Nanobody mutations at the helical face of a TetR family regulator

A lone isoleucine beside a run of acidic side chains marks this site on the target, a TetR family transcriptional regulator C-terminal domain-containing protein from Fructilactobacillus. The binder was a nanobody. All structures and effects described here came from comparing computed models of the complex, and none was measured.

Target sequence: MNQTDRRVRKTKQAIHASLEHLLQSTSSLEQISVTQICDQADIGRKTFYSHYADKYALMDDFLTDYLDELRITCTNVTDPHDVAKKTAIWVAFFWEHRRFFRLLFADQGPYQFRQKLFDFTYEQFIEKLELPPSAAVRFICHGIDGLINDLVTSQTEPDQTALVQEITRLLQLNLDSLQS

Starting nanobody: EVQLVESGGGLVQPGGSLRLSCAASGVTSDNGLLGWFRQAPGKGREFVATHLDLSFRDRTNYADSVKGRFTISRDNAGNSVYLQMNSLRAEDTAVYYCLFTGLKPGRPPELYLYWGQGTQVTVSS

Here is the predicted structure of the unmutated complex.
């Protein structure tokens, strides 16, 4: 990685740390301004706008970065067909990053981020099955996304072991019914 | 094509130290995971430690059995990963495999995964 690439990465890391800090006291994306992000990250607004058109473009990059972590983490399990391990990774991941993901489900959250999560859920659970579009496919994907919403908006940490067992059972039954 | 070359394995006494290295070549993605898995005779391959580079973050993860004794690090270029193994025990004896998992740009991004050939670590008095 050359000097320019390290400067870009260092700037992005500072922006990420700034957003993480602001999320501890903020419940909605509308309450976070580019000025606040830049001040906390100790960067100028010109530097911010050289990378992002607005805060929504930044949020899109953050969402992509989080989903890329899941893509890589789920592949690193020793049995890639183990639905239970995949579910456990997803539950732990979304609970860990719940402050960020709550913004996707807030009333002011942009629809394109919810659509991006739906597309990711389809990619991760459905796409390799090569099934035609159907109500059943949409039901499963919306169901997963609804459970993610419940998880990230919960006021208390769930019993993750019990939750994983329940979700895994439901997913396996529904996915098996599609592969007749 | 990605290639992974492990080195640094060998024979060491209990309580000793070794440093494993893995050099990755042919990597074209900025986002990727380099790490270590191990396989003892007659057992499955198990996770040891990983370092994940992402656009905004990096992350390290360790198996519970090695936390506090092993340290993973990645060079500035991100093409090599190191595993410093301290306070080695007999149960650490295994073939240690380097793993690379990366993403090629796309919609959706294309995932790929490569394993190295392995390096033997033997902890014996």
């Amino acid at each position: 990685m050359n000097q320019t690439d390290r400067r870009v990465r260092k700037t992005k890391q500072a922006i990420h740390a700034s957003l993480e800090h602001l999320l501890q006291s903020t419940s909605s994306l509308e309450q976070i301004s580019v000025t606040q992000i830049c001040d906390q990250a100790d960067i100028g607004r010109k530097t911010f706008y050289s990378h992002y058109a607005d805060k929504y473009a930044l949020m899109d990059d953050f969402l992509t970065d989080y989903l890329d972590e899941l893509r890589i983490t789920c592949t690193n399990v020793t049995d890639p067909h183990d639905v239970a391990k995949k579910t456990a990774i997803w539950v732990a991941f979304f609970w860990e990053h719940r402050r960020f993901f709550r913004l996707l489900f807030a009333d002011q959250g942009p629809y394109q981020f919810r659509q991006k999560l739906f597309d990711f859920t389809y990619e991760q659970f459905i796409e390799k099955l090569e099934l035609p579009p159907s109500a059943a496919v949409r039901f499963i994907c919306h169901g997963i996304d609804g459970l993610i919403n419940d998880l990230v908006t919960s006021q208390t940490e769930p019993d993750q072991t019990a939750l994983v067992q329940e979700i895994t059972r439901l997913l396996q039954l529904n996915l098996d019914s599609l592969q007749s | 094509e990605v290639q992974l070359v492990e080195s640094g394995g060998g024979l060491v006494q209990p309580g000793g130290s070794l440093r494993l290295s893995c050099a990755a070549s042919g990597v074209t993605s900025d986002n990727g995971l380099l790490g270590w898995f191990r396989q003892a005779p007659g057992k499955g391959r198990e996770f040891v430690a990983t370092h994940l580079d992402l656009s905004f973050r990096d992350r390290t993860n360790y198996a519970d059995s090695v936390k506090g004794r092993f340290t993973i690090s990645r060079d500035n270029a991100g093409n090599s990963v190191y595993l410093q193994m301290n306070s080695l025990r007999a149960e650490d004896t295994a073939v240690y495999y380097c793993l690379f998992t990366g993403l090629k740009p796309g919609r959706p991004p294309e995932l790929y995964l490569y394993w190295g050939q392995g390096t033997q670590v033997t902890v014996s008095s």

Residues are numbered sequentially along each chain, without an antibody numbering scheme. That isoleucine, target I72, initially lay against binder residues from all three CDR loops, while CDR2 also covered target D65 and E69 and reached R9. Each step mutated the baseline, meaning the best design up to that point.

Step 1. P108->S/P109->R replaced CDR3 prolines that rested on target E123 and R71, respectively. The pair was expected to hurt binding. Binder S108 made no stable contact, and R109 formed a salt bridge with target D68 but sat near the like-charged R71. Removing both prolines may have loosened the loop, though their effects could not be separated.

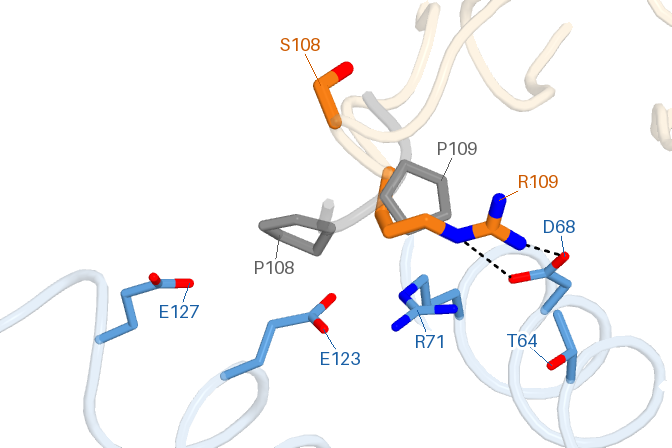
P108->S/P109->R near target D68, R71 and E123, with old side chains in gray, new ones in orange and target residues in blue. Here and below, any dashes link polar atoms that lie close in one sampled model; only those that persist from model to model count as bonds in the text.

Step 2. S55->R/R57->L/L99->S/P109->N altered CDR2 and CDR3. Binder S55 had made a backbone hydrogen bond to target D65, and R57 had formed salt bridges with D65 and E69. Binder L99 had no steady contact, and P109 touched target R71. Together the mutations were expected to hurt badly. Binder L57 kept only packing, R55 paired with target D61 but approached K12, and N109 hydrogen-bonded to R71. Lost salt bridges and charge repulsion were plausible causes.

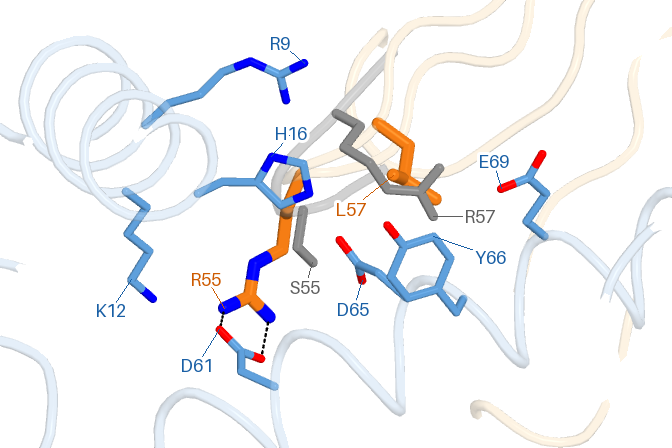
S55->R and R57->L beside target K12, D61, D65, Y66 and E69.

Step 3. In D53->Q/L54->E/S55->N/L111->N, the outgoing CDR2 residues had supplied a salt bridge to target R9 (D53), packing on D68 and E69 (L54) and a backbone bond to D65 (S55). Binder L111 in CDR3 had covered target I72 and T75. The set was expected to hurt severely, and no reliable binding pose emerged. A glutamate facing acidic residues was one possible cause.

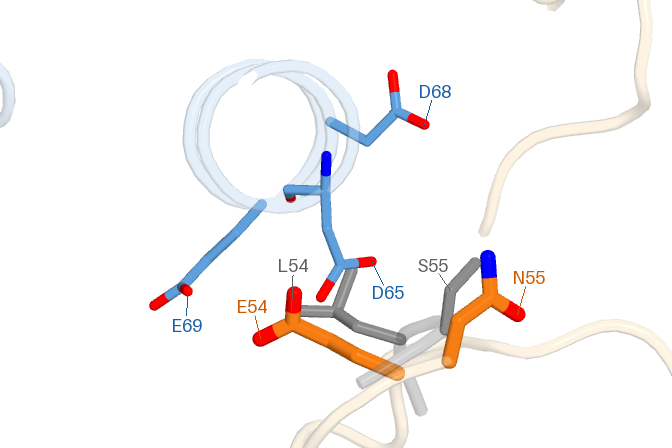
L54->E and S55->N with target D65, D68 and E69.

Step 4. N31->K/L33->F/R59->G/L99->Y reached all three loops. Binder N31 had hydrogen-bonded to target D68, L33 had packed on I72, and R59 had engaged E69, E96 and H97; binder L99 had no steady partner. The combination was expected to hurt greatly. The complex could not be modelled with confidence, so the contacts offered no explanation.

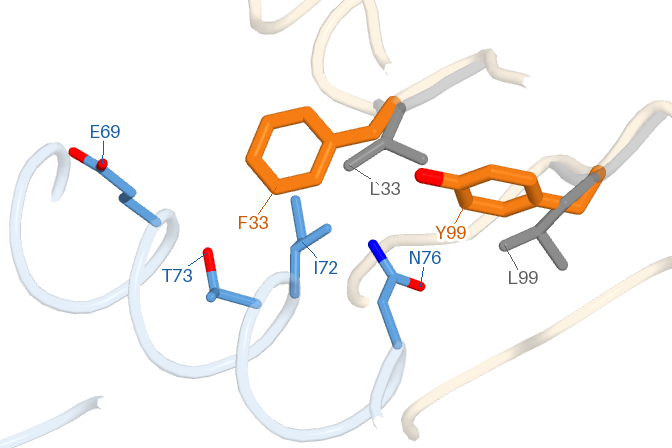
L33->F and L99->Y, laid onto the earlier design's pose, near target E69, I72, T73 and N76.

Step 5. R59->G alone removed the CDR2 arginine that formed salt bridges with target E69 and E96 and a hydrogen bond with H97. This was expected to hurt. Glycine replaced none of those contacts, and binder R57 also lost its salt bridge to target D65. The arginine probably suited this patch because its long, positive side chain could reach the glutamates.

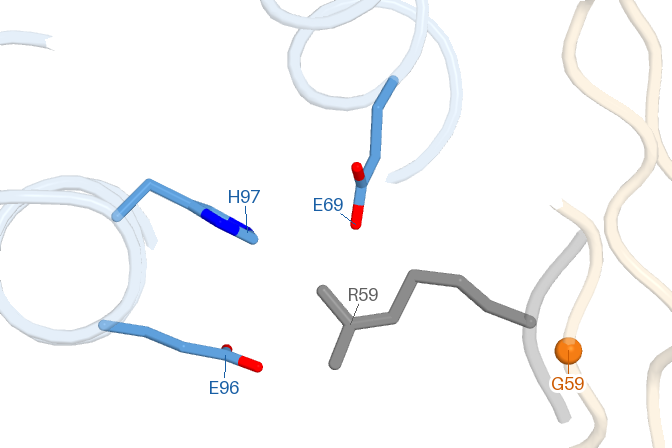
R59->G opposite target E69, E96 and H97.

Step 6. F56->Y/T101->A changed a CDR2 ring lying on target K12, H16, D61 and D65 and a CDR3 threonine lying on I72. The pair was expected to help and became the baseline. Binder Y56 packed on target Q13, H16, D65 and Y66 and hydrogen-bonded to E69, while A101 only grazed I72 and T75. Framework residues F37 and F47 now met target N76, and framework R45 made a backbone bond to T78. The added hydroxyl or the broader footprint may have contributed, but neither mutation was tested alone.

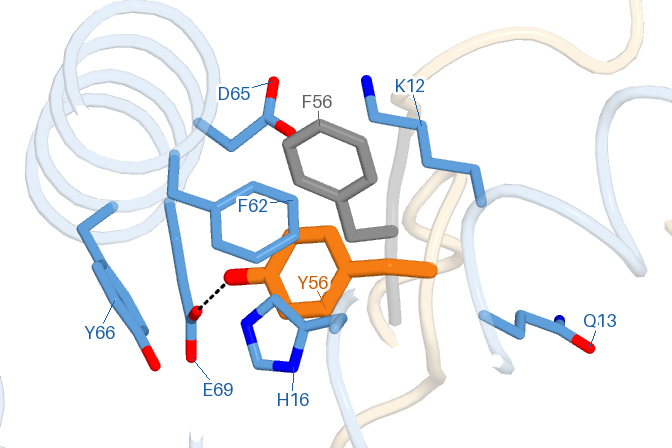
F56->Y among target K12, Q13, H16, D65, Y66 and E69.

Step 7. S55->Q/Y56->R/R57->L rewrote the middle of CDR2. In the new baseline, binder S55 bonded to target K12, Y56 lay between H16 and Y66, and R57 engaged E20, E69 and H97. The change was expected to hurt considerably. Binder R56 still reached target H16, F62 and Y66, but L57 merely touched E69, and L54 lost its backbone bond to R9. Giving up both the ring and the salt bridges probably cost more than the replacements supplied.

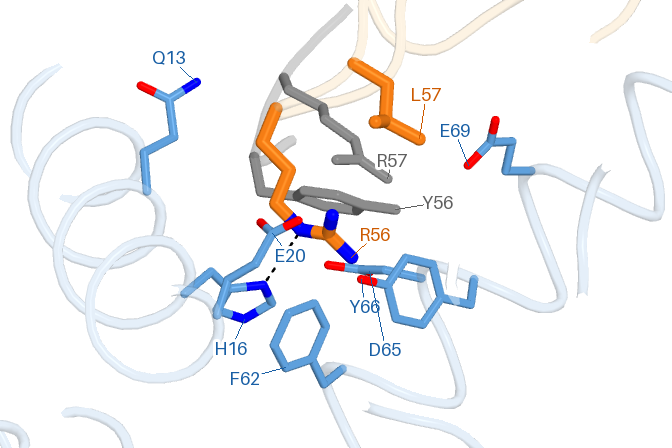
Y56->R/R57->L near target H16, E20, F62, Y66 and E69.

Step 8. L113->K replaced a CDR3 leucine that packed on target T75. Expected to help, it was carried forward. The lysine only brushed T75, and binder L111 lost its own contact there, while Y56 gained a hydrogen bond to the backbone of target D65. These changes did not readily explain the gain, although extra positive charge may have suited the acidic surface.

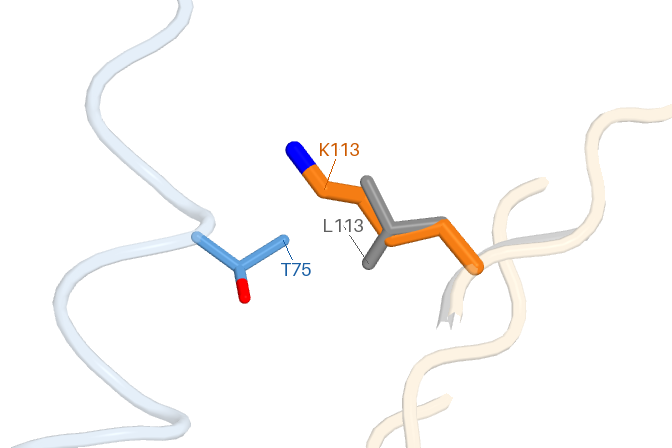
L113->K next to target T75.

Step 9. L33->R/L111->F exchanged leucines in CDR1 and CDR3 that both rested on target I72. These mutations were expected to hurt heavily, and the model gave no dependable pose. Larger side chains may have crowded the isoleucine, which also offered no partner for a charge.

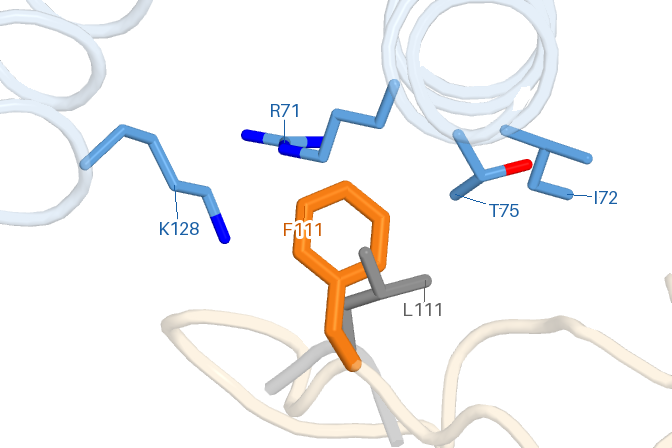
L111->F near target R71, I72, T75 and K128.

Step 10. S29->T/L103->G paired a CDR1 serine that lacked stable contacts with a CDR3 leucine that covered target D68, R71 and I72. The result was expected to hurt a great deal. Binder T29 remained uninvolved, G103 scarcely reached target I72, and P108 came away from E123. Loss of the leucine's packing was the likelier cause, though it was not isolated.

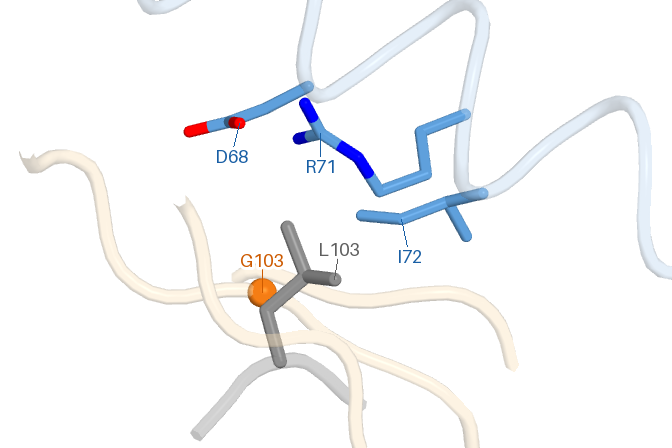
L103->G over target D68, R71 and I72.

Step 11. S55->D replaced the CDR2 serine that hydrogen-bonded to target K12. It was expected to make little difference and was not kept. The aspartate formed a salt bridge with the same lysine, and binder T50 gained a hydrogen bond to target N76. Exchanging one polar contact for another apparently offered no net benefit, perhaps because charged groups give up favorable contacts with water to pair.

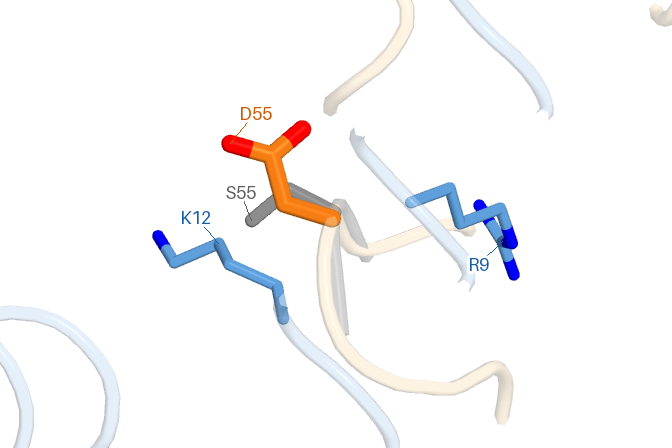
S55->D beside target R9 and K12.

Step 12. N31->T/L52->I/D53->T/P109->R spanned the three loops. Binder N31 by now had no steady contact, L52 packed on target I72, D53 paired with R9, and P109 lay on R71. The set was expected to help, and all four mutations entered the baseline. Binder I52 extended to target T73, T31 grazed I72, and T53 gave up the salt bridge. Binder R109 paired with target D68 despite the nearby R71, just as in step 1. Its partner mutations and the changed background, which retained binder P108, may explain the opposite outcome.

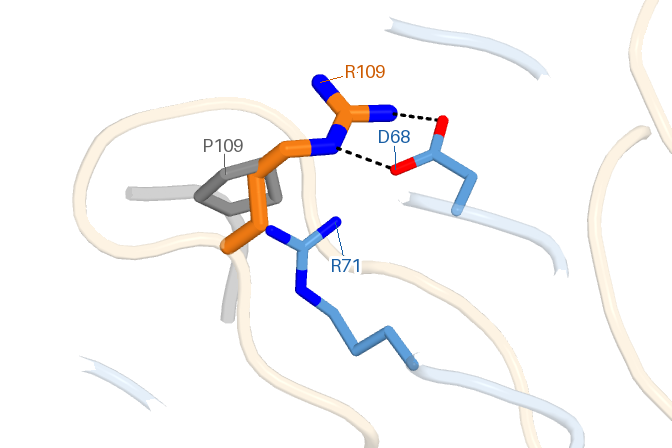
P109->R with target D68 and R71.

Step 13. D30->R/L33->G/R57->F altered CDR1 and CDR2. Binder D30 had no steady partner, L33 covered target I72 and T75, and R57 formed salt bridges with D65 and E69 while packing on Y66. This combination was expected to help and was adopted. Binder F57 lay across target H16, D65, Y66 and E69, and its neighbor Y56 reached target Y52 and L58. Binder R30 touched target M1, while G33 hardly met I72. A flat ring may have filled the space at position 57 better than the leucine of steps 2 and 7, with glycine allowing the loops to settle.

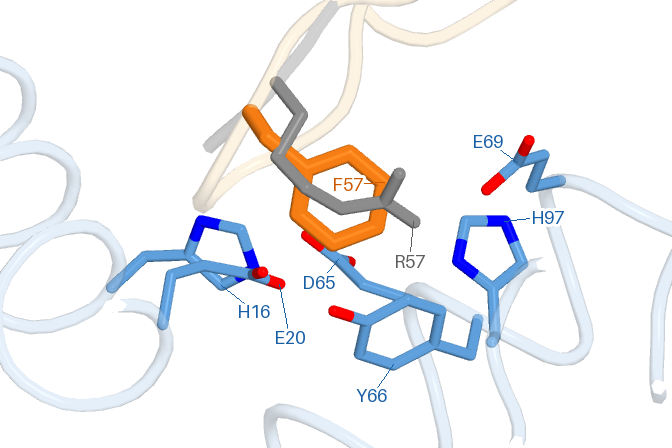
R57->F against target H16, D65, Y66 and E69.

Step 14. L54->F enlarged a CDR2 residue that packed on target D65 and E69 and made a backbone bond to R9. This single mutation was expected to hurt sharply. The phenylalanine kept the backbone bond but shifted toward target D68 and I72, and binder Y56 lost its hold on target Y52 and L58. The larger ring probably pushed the loop out of its earlier fit.

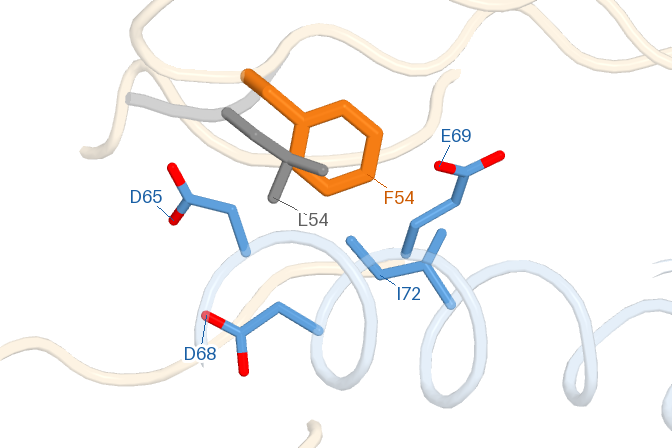
L54->F near target D65, D68, E69 and I72.

Step 15. R30->E/P108->R/K113->W changed peripheral residues in CDR1 and CDR3, which had touched target M1, E127 (only faintly) and T75, respectively. The set was expected to neither help nor hurt, so the baseline stood. Binder R108 gained a salt bridge to target E127, E30 approached the like-charged D5, and W113 found no stable contact. The effects may have cancelled, or each may have been small.

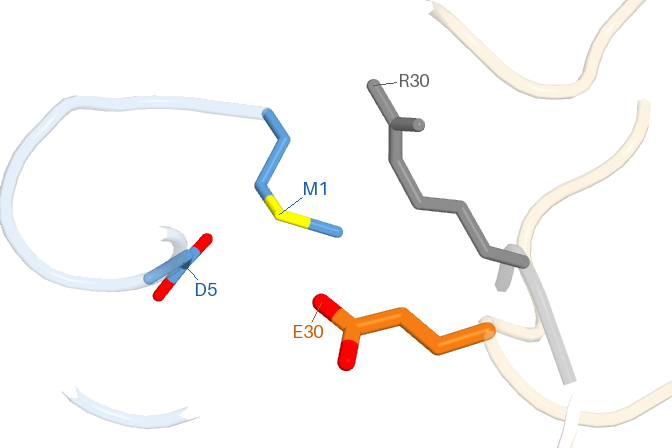
R30->E near target M1 and D5.

Step 16. G33->L/D58->Q/R107->K restored the CDR1 leucine in place of a glycine that skimmed target I72. It also replaced binder D58 in CDR2 and R107 in CDR3, which formed salt bridges with target R9 and D119, respectively. The mutations were expected to hurt substantially. Binder L33 packed on target I72 again, but both salt bridges disappeared, as did the backbone bond from binder L54 to R9. The regained packing apparently could not offset those losses.

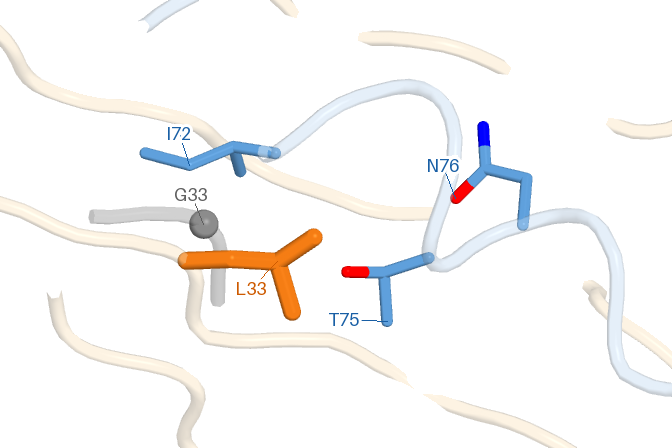
G33->L beside target I72, T75 and N76.

Step 17. G32->H/S55->G/F57->W/R109->L involved all three loops. Binder G32 had grazed target I72, S55 had made a backbone bond to D65, F57 had covered H16, D65, Y66 and E69, and R109 had paired with D68. The set was expected to hurt. Binder W57 moved toward target F62 and away from Y66 and E69, G55 bonded to R9 through its backbone, and H32 added little. Binder L109 kept only packing on target R71. Either the displaced ring or the lost salt bridge could have accounted for the decline.

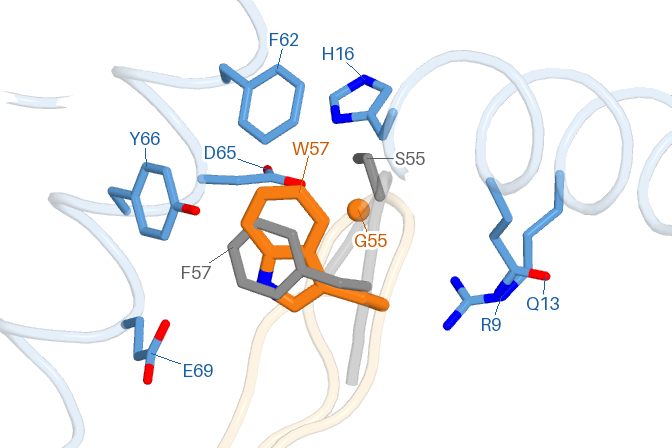
S55->G/F57->W among target R9, H16, F62, D65, Y66 and E69.

The best design was the one from step 13, with a confidently modelled interface and predicted binding far better than that of the start. It carried D30->R/N31->T/L33->G/L52->I/D53->T/F56->Y/R57->F/T101->A/P109->R/L113->K.

Final nanobody: EVQLVESGGGLVQPGGSLRLSCAASGVTSRTGGLGWFRQAPGKGREFVATHITLSYFDRTNYADSVKGRFTISRDNAGNSVYLQMNSLRAEDTAVYYCLFAGLKPGRPRELYKYWGQGTQVTVSS

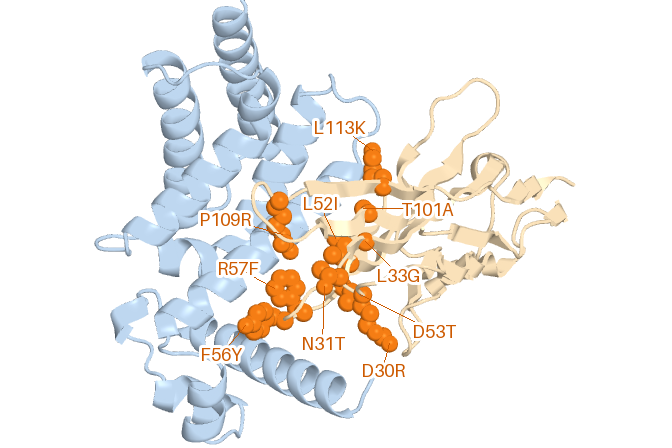
The final complex, with the target in pale blue, the binder in pale orange and side chains that differ from the start as orange spheres.

The predictions favored an interface built around CDR2. Binder Y56 and F57 laid aromatic rings across target H16, F62, D65 and Y66, with the tyrosine also hydrogen-bonding to target Y52 and D61. Leucine suited binder position 54, and position 55 accepted serine or aspartate when tested. Target I72 was best served by the aliphatic binder residues I52 and L103, while framework F37 and F47 covered target N76.

Around this core, the models favored complementary charges: binder R59 with target E69, binder R109 with target D68, binder R107 with target D119, and binder D58 with target R9. Of these, only R59 was tested alone. Lysine was preferred to leucine at binder position 113, near target T75.

The clearest changes to avoid, on these predictions, were phenylalanine at binder position 54 and glycine at 59. Leucine at 57, glycine at 103 and bulky residues at 33 also appeared in poorly performing designs, though always alongside other mutations. An added salt bridge did not by itself ensure better predicted binding.